# Binder mutations at the interface with glycine cleavage system H protein

The target is a bacterial glycine cleavage system H protein.

Target sequence: MEKRYTQTHEWIALNESGSEGTVGITDFAQKEVTDVVFVELPKIGKRVPKGGEAAIIESVKAAFSIYAPMGGSVIAGNQALDSNPALLNQDPLGQGWIFRLKLDDPTEFSSLMDEKAYNAYLSDGGGQPGHG

Starting binder sequence: QRLRFEEEGVIDYSAFAREESRRIQRIIDRLIEARRRGDAPAANALRREFKRLRKLYTARARRRAAQ

Here is the predicted structure of the unmutated complex.
Amino acid sequence: MEKRYTQTHEWIALNESGSEGTVGITDFAQKEVTDVVFVELPKIGKRVPKGGEAAIIESVKAAFSIYAPMGGSVIAGNQALDSNPALLNQDPLGQGWIFRLKLDDPTEFSSLMDEKAYNAYLSDGGGQPGHG
Amino acid sequence: QRLRFEEEGVIDYSAFAREESRRIQRIIDRLIEARRRGDAPAANALRREFKRLRKLYTARARRRAAQ
């Protein structure tokens, strides 16, 4: 499934119907975060607006807020991260997914960067300090 | 500026008091080692202690920054 990206280095991928989105962090972000030791997953049923804080990643050096790329309500958290947070470092685009949303407005997806735009954003210095 | 350590969604542990930062680092080191050797009870206990102290030290750092 196609992934789209935020300026704060989250990705989201929609299911076939476009009603649900899976969210994680990019490879660039996991390199900046460094070794992950704990993930604070959102509770099922939590409502978050687009750009709202949904999760926290805690690494060996800092805690990082993870923002929702699209608005919705949380329908799942990746429970594997409770015992194996290193999945965020090892497979950030796949098994290291963090949470899933039932989307309020699926059309928000079109406003996010595609892979080409995100790579251009990174090349222009869009990965400046303060976010992993 | 008073919330600089929280800018851009980041809470840097070096913003804690010196002894607090050292204690957090020791717990992290012990957690990594417990996981490496497969000691789940020790890792779970260290994770709980880490979470409690990180939240406490964050609140203290916020109060200091608000002064």

All structures and binding effects here are predictions from computer-modelled interfaces, not measurements.

## Design 1: glutamate 7 to proline and glutamate 8 to tyrosine

In the starting binder, the first reference, loop residues Glu7 and Glu8 only graze the target's Gly130. What would you expect proline at 7 and tyrosine at 8 to do to binding, if anything?

They probably weaken it, according to the prediction, so the reference stands. Neither new residue can be placed reliably, and the loss cannot be assigned to either mutation alone.

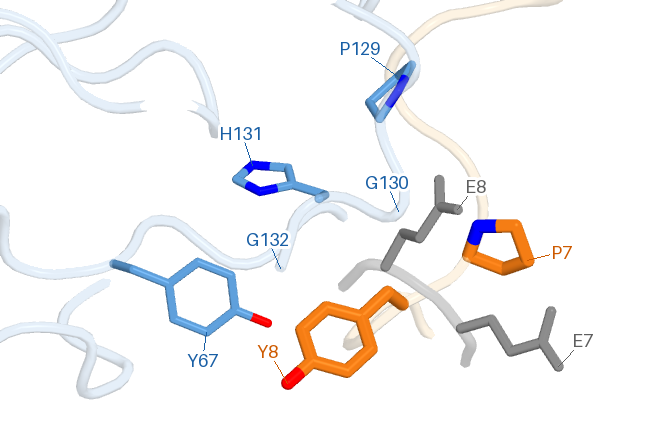
Glutamate 7 to proline and glutamate 8 to tyrosine, with old side chains gray, new ones orange, and target residues Tyr67 and Pro129 to Gly132 blue. The close-ups each come from a single predicted structure, whose polar contacts are dashed; the text counts only contacts that most of the models share.

## Design 2: arginine 47 to lysine

Arg47, in the binder's third helix, rests against the target's Phe38. Is there any binding penalty from changing it to lysine?

None; the prediction is a bonus, and this design becomes the reference. Lys47 keeps the Phe38 contact and adds a hydrogen bond to the backbone of target Asp82, while binder Phe50 now also meets Phe38. The shorter side chain may suit the distance to that backbone and let the helix settle around the aromatic ring.

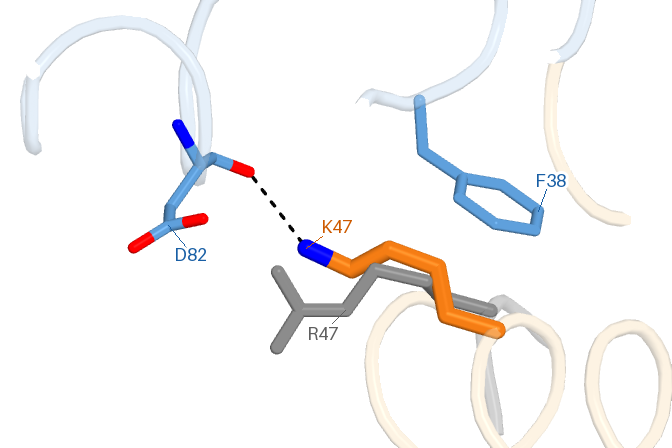
Arginine 47 to lysine, with target Phe38 and Asp82.

## Design 3: phenylalanine 50 to asparagine

Phe50, in the binder's third helix, lies against target Phe38 and Glu58. How would you rate the effect of asparagine here on affinity?

Predicted affinity decreases, and Phe50 stays. The variant's placement is uncertain, but a small polar amide is probably a poor substitute for a broad nonpolar surface beside Phe38.

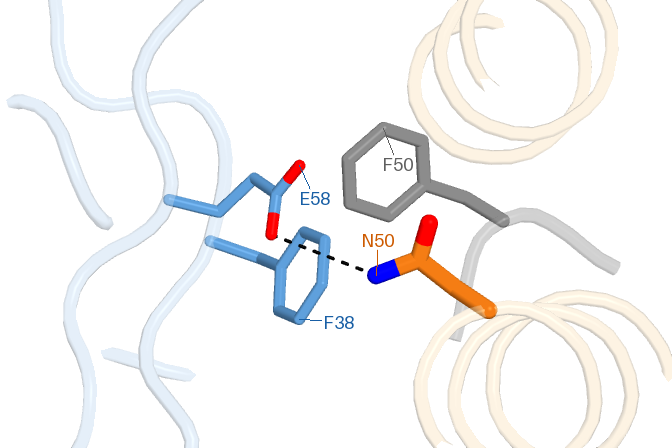
Phenylalanine 50 to asparagine, with target Phe38 and Glu58.

## Design 4: glycine 9 to asparagine

Gly9, in a binder loop, forms a backbone-to-backbone hydrogen bond with target Ser65. What, if anything, should asparagine do to the strength of binding?

It is expected to weaken it, so Gly9 is kept. No dependable structure emerges. Asparagine has the same backbone bonding groups, so the cost may come from crowding or from losing glycine's conformational freedom.

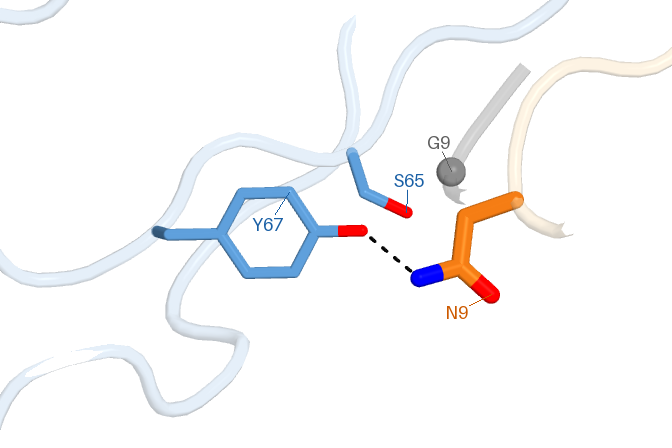
Glycine 9 to asparagine, with target Ser65 and Tyr67.

## Design 5: phenylalanine 50 to methionine

Binder Phe50 contacts target Phe38 and Glu58 in the reference. Does methionine carry any binding penalty?

None is predicted, and no real bonus either, so the reference is unchanged. Met50 reaches the same target residues, although the binder shifts and its Tyr13 loses packing against target Val60 and a hydrogen bond to the backbone of target Ala62. Taken with the asparagine result, this suggests that position 50 needs nonpolar bulk more than a ring.

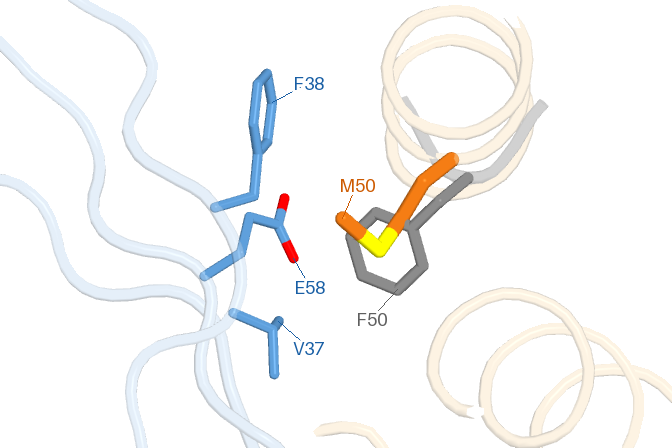
Phenylalanine 50 to methionine, with target Val37, Phe38 and Glu58.

## Design 6: valine 10 to leucine

Val10, on the binder's strand, sits against target Phe64. How does leucine here affect affinity?

Computed affinity decreases, and Val10 remains. The new contacts are unclear. Valine branches close to the backbone and favors strands, so leucine may support the strand less well or fit awkwardly against Phe64.

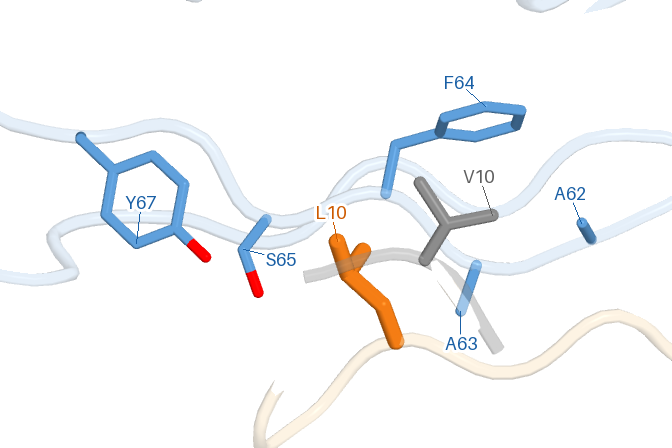
Valine 10 to leucine, with target Ala62 to Ser65 and Tyr67.

## Design 7: arginine 4 to aspartate

Arg4, in the binder's first helix, makes only glancing contact with target Glu32. What would you expect aspartate to do to binding?

It probably weakens it, the model says, and is not carried forward. The variant cannot be positioned with confidence. Reversing the charge near Glu32 could cause repulsion, though so faint a contact is thin evidence.

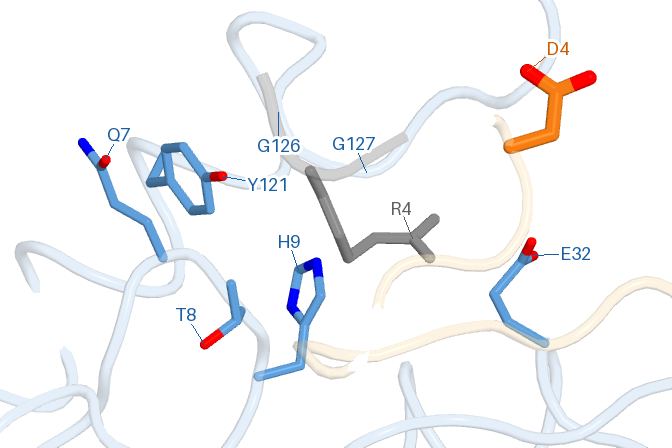
Arginine 4 to aspartate, with the variant laid onto the reference's pose and target residues including Gln7, Thr8, His9 and Glu32.

## Design 8: tyrosine 13 to phenylalanine

The binder's loop residue Tyr13 lies along target Val60, Lys61, Ala62 and Ala63. It hydrogen bonds to target Glu58 and the backbones of Ser59 and Ala62, and its own backbone pairs with that of Lys61. Any binding penalty from phenylalanine?

Yes, a penalty is predicted, and Tyr13 stays. The modelled complex is unreliable, but phenylalanine lacks only the hydroxyl, which points to that group's hydrogen bonds as the likely loss.

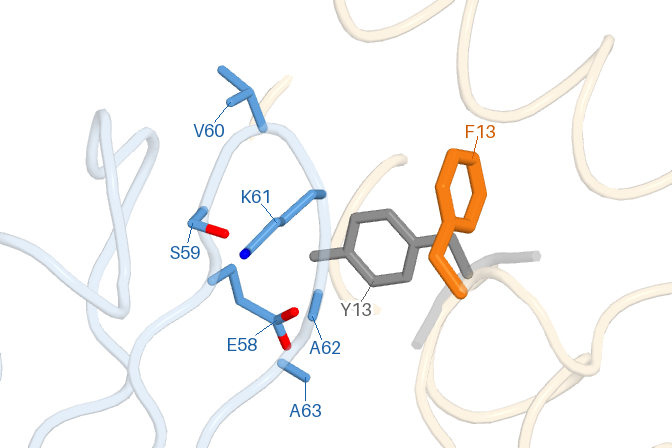
Tyrosine 13 to phenylalanine, with the variant laid onto the reference's pose beside target Glu58 to Ala63.

## Design 9: arginine 35 to glutamine

Arg35, in the binder's second helix, hydrogen bonds to the backbone of target Val37 and leans on target Pro85. How would you judge the effect of glutamine on affinity?

Predicted affinity increases, giving a new reference with both Lys47 and Gln35. Gln35 keeps the bond to Val37 and gives up the Pro85 contact. No added contact explains the gain, but a shorter, neutral side chain may make the same bond at less cost in lost mobility and hydration.

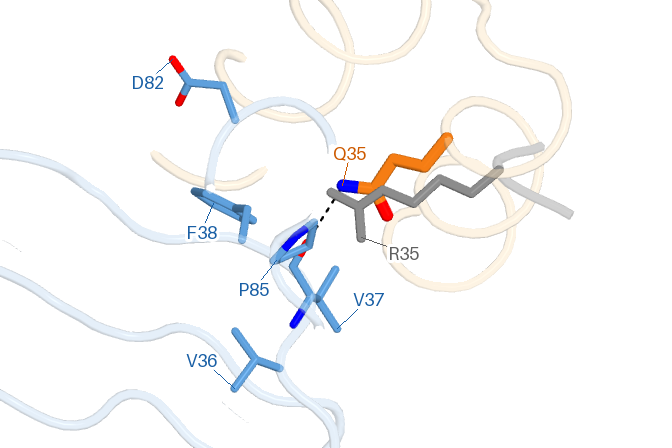
Arginine 35 to glutamine, with target Val36, Val37, Phe38, Asp82 and Pro85.

## Design 10: isoleucine 28 to asparagine

Ile28, in the binder's second helix, nestles against target Val37 and Val60. What do you expect asparagine to do to binding, if anything?

It is predicted to weaken it greatly, so Ile28 is retained. No trustworthy arrangement is found. An amide between two valines would probably shed water without gaining hydrogen bonds in return.

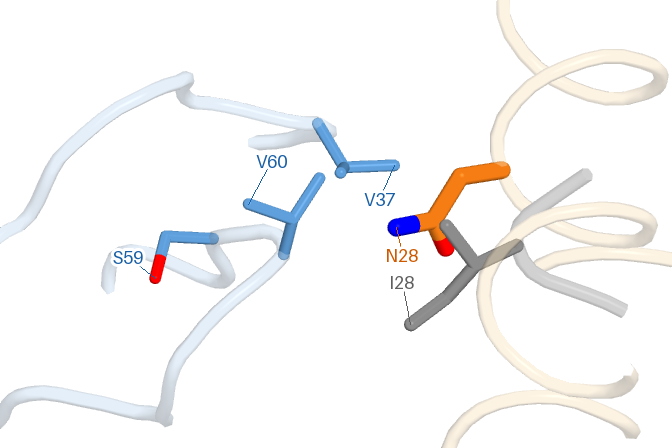
Isoleucine 28 to asparagine, with target Val37, Ser59 and Val60.

## Design 11: valine 10 to leucine and isoleucine 28 to threonine

Binder Val10 touches target Phe64, and binder Ile28 touches target Val37 and Val60. Is there any binding penalty from combining leucine at 10 with threonine at 28?

Yes, a large predicted penalty, and neither mutation is kept. The new contacts are unresolved. Threonine, like asparagine, may be too small and polar for the target valines, but leucine is already unfavorable alone in design 6, so threonine's share is unknown.

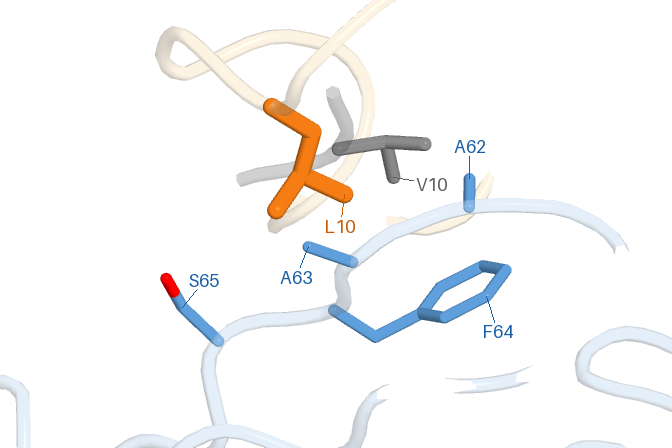
Valine 10 to leucine, with target Ala62, Ala63, Phe64 and Ser65.

## Design 12: glutamate 7 to aspartate

In the current reference, the binder's loop residue Glu7 brushes target Gln7, Thr8 and Tyr67. What is the effect on affinity of shortening it to aspartate?

Modelled affinity decreases, and Glu7 stays. Asp7 keeps the charge but has no consistent contact with the target. Losing such marginal contacts does not readily explain the result.

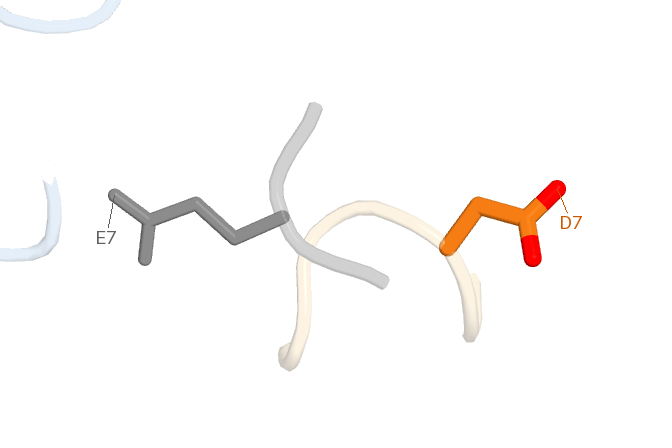
Glutamate 7 to aspartate, with the old binder laid onto the new pose and no target residue near enough to draw.

## Design 13: valine 10 to leucine

Binder Val10 still meets target Phe64 in the reference that carries Gln35. What would you expect leucine alone to do to binding in this setting?

It is expected to weaken it sharply, so Val10 is kept. Again the binder has no well-defined placement. The result supports a need for a compact, strand-favoring residue, and shows that a large loss like that of design 11 can arise without threonine.

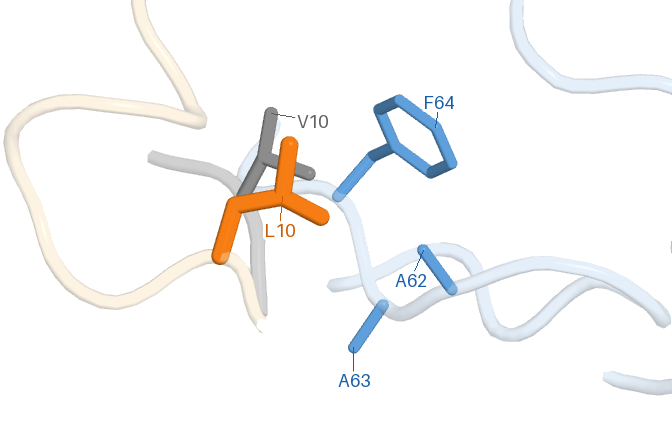
Valine 10 to leucine, with target Ala62, Ala63 and Phe64.

## Design 14: tyrosine 13 to phenylalanine

With Gln35 present, binder Tyr13 retains its packing and hydrogen bonds along target Glu58 to Ala63. Any binding penalty from phenylalanine here?

Yes, the computed penalty is large, and the reference holds. Although the variant's contacts cannot be established, a loss in both backgrounds suggests that the hydroxyl helps fasten the ring to this turn of the target.

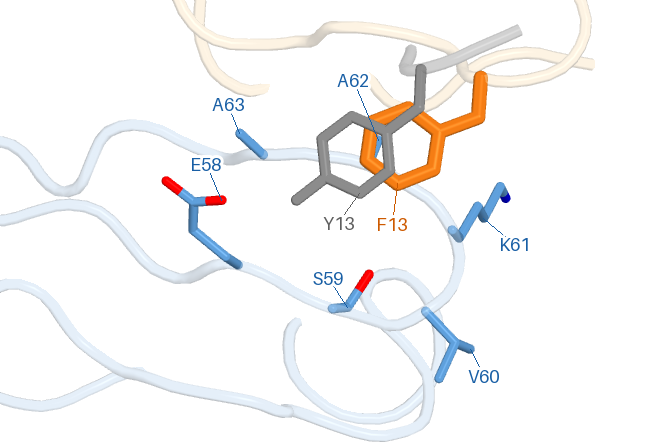
Tyrosine 13 to phenylalanine, with target Glu58 to Ala63.

## Design 15: glutamate 8 to glycine and aspartate 12 to glutamate

The binder's loop residue Glu8 skims target Tyr67, and its strand residue Asp12 skims target Lys61 and Ala62. How would you rate the effect on affinity of glycine at 8 with glutamate at 12?

Predicted affinity increases, and both mutations join the reference. Gly8 lightly touches target Gly130, His131 and Gly132, while Glu12 remains at the fringe of Lys61 and Ala62. These contacts do not explain the gain. Glycine might relax the loop, or glutamate might suit the strand better, but neither is tested alone.

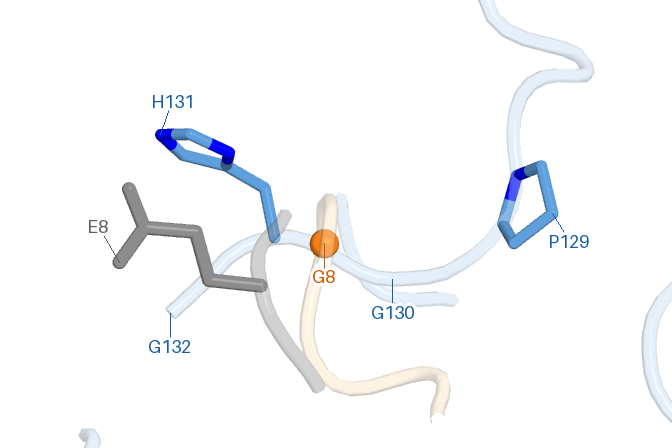
Glutamate 8 to glycine, with target Pro129 to Gly132.

## Design 16: tyrosine 13 to alanine and serine 14 to glutamate

Binder Tyr13 packs and hydrogen bonds along target Glu58 to Ala63, whereas its loop neighbor Ser14 has no lasting target contact. What, if anything, would alanine at 13 and glutamate at 14 do to binding?

They are predicted to weaken it greatly, and neither is adopted. Ala13 only grazes target Val60, and Glu14 finds no stable partner. The binder shifts: its Gly9 and Ile11 lose their backbone bonds to target Ser65 and Ala63, and its Val10 leaves target Phe64. Binder Gln35 gains a bond to the backbone of target Asp82, and binder Phe50 reaches target Val37 and Ser59, apparently without compensating. Removal of the tyrosine is the likelier cause, given the phenylalanine results, though Glu14 may contribute.

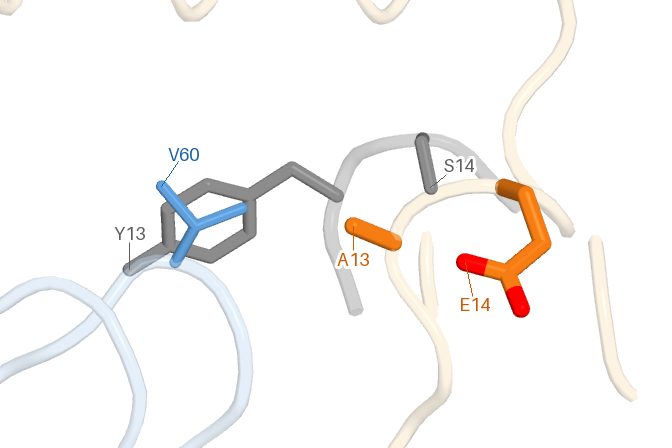
Tyrosine 13 to alanine and serine 14 to glutamate, with the old binder laid onto the new pose beside target Val60.

## The resulting binder and what the target favors

Design 15 is the best overall and is predicted to bind far better than the start. It carries glutamate 8 to glycine, aspartate 12 to glutamate, arginine 35 to glutamine and arginine 47 to lysine.

Final binder sequence: QRLRFEEGGVIEYSAFAREESRRIQRIIDRLIEAQRRGDAPAANALKREFKRLRKLYTARARRRAAQ

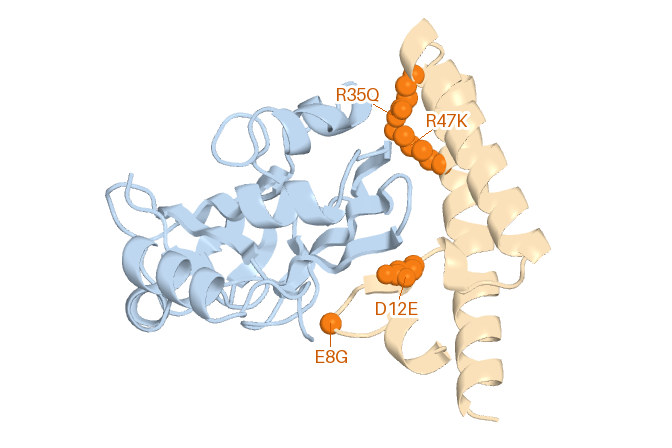
The whole final complex, with the target pale blue, the binder pale orange and the side chains that differ from the start as orange spheres.

The predictions favor a binder that pairs its backbone with the target's strand, through binder Gly9 and Ile11 bonding to target Ser65 and Ala63. Along this segment they prefer glycine at 9, valine at 10 against target Phe64, and tyrosine at 13, whose ring and hydroxyl engage target Glu58 to Ala63.

On the helices, they favor nonpolar side chains facing target Val37, Phe38 and Val60: isoleucine at 28, and phenylalanine or methionine at 50. Glutamine at 35 and lysine at 47, each bonding to the target's backbone, are preferred over arginine. Binder Leu31 and Ile32 extend the nonpolar patch, Lys51 lies against target Phe38 and Glu40, and binder Arg54 forms salt bridges with target Glu40 and Glu58, although no mutation tests these positions.

The predictions disfavor asparagine at binder positions 9, 28 or 50, leucine at 10, and loss of the tyrosine hydroxyl at 13. Even the rim seems to matter: aspartate at 4 or 7 lowers predicted affinity, as does proline at 7 with tyrosine at 8, while glycine at 8 with glutamate at 12 raises it.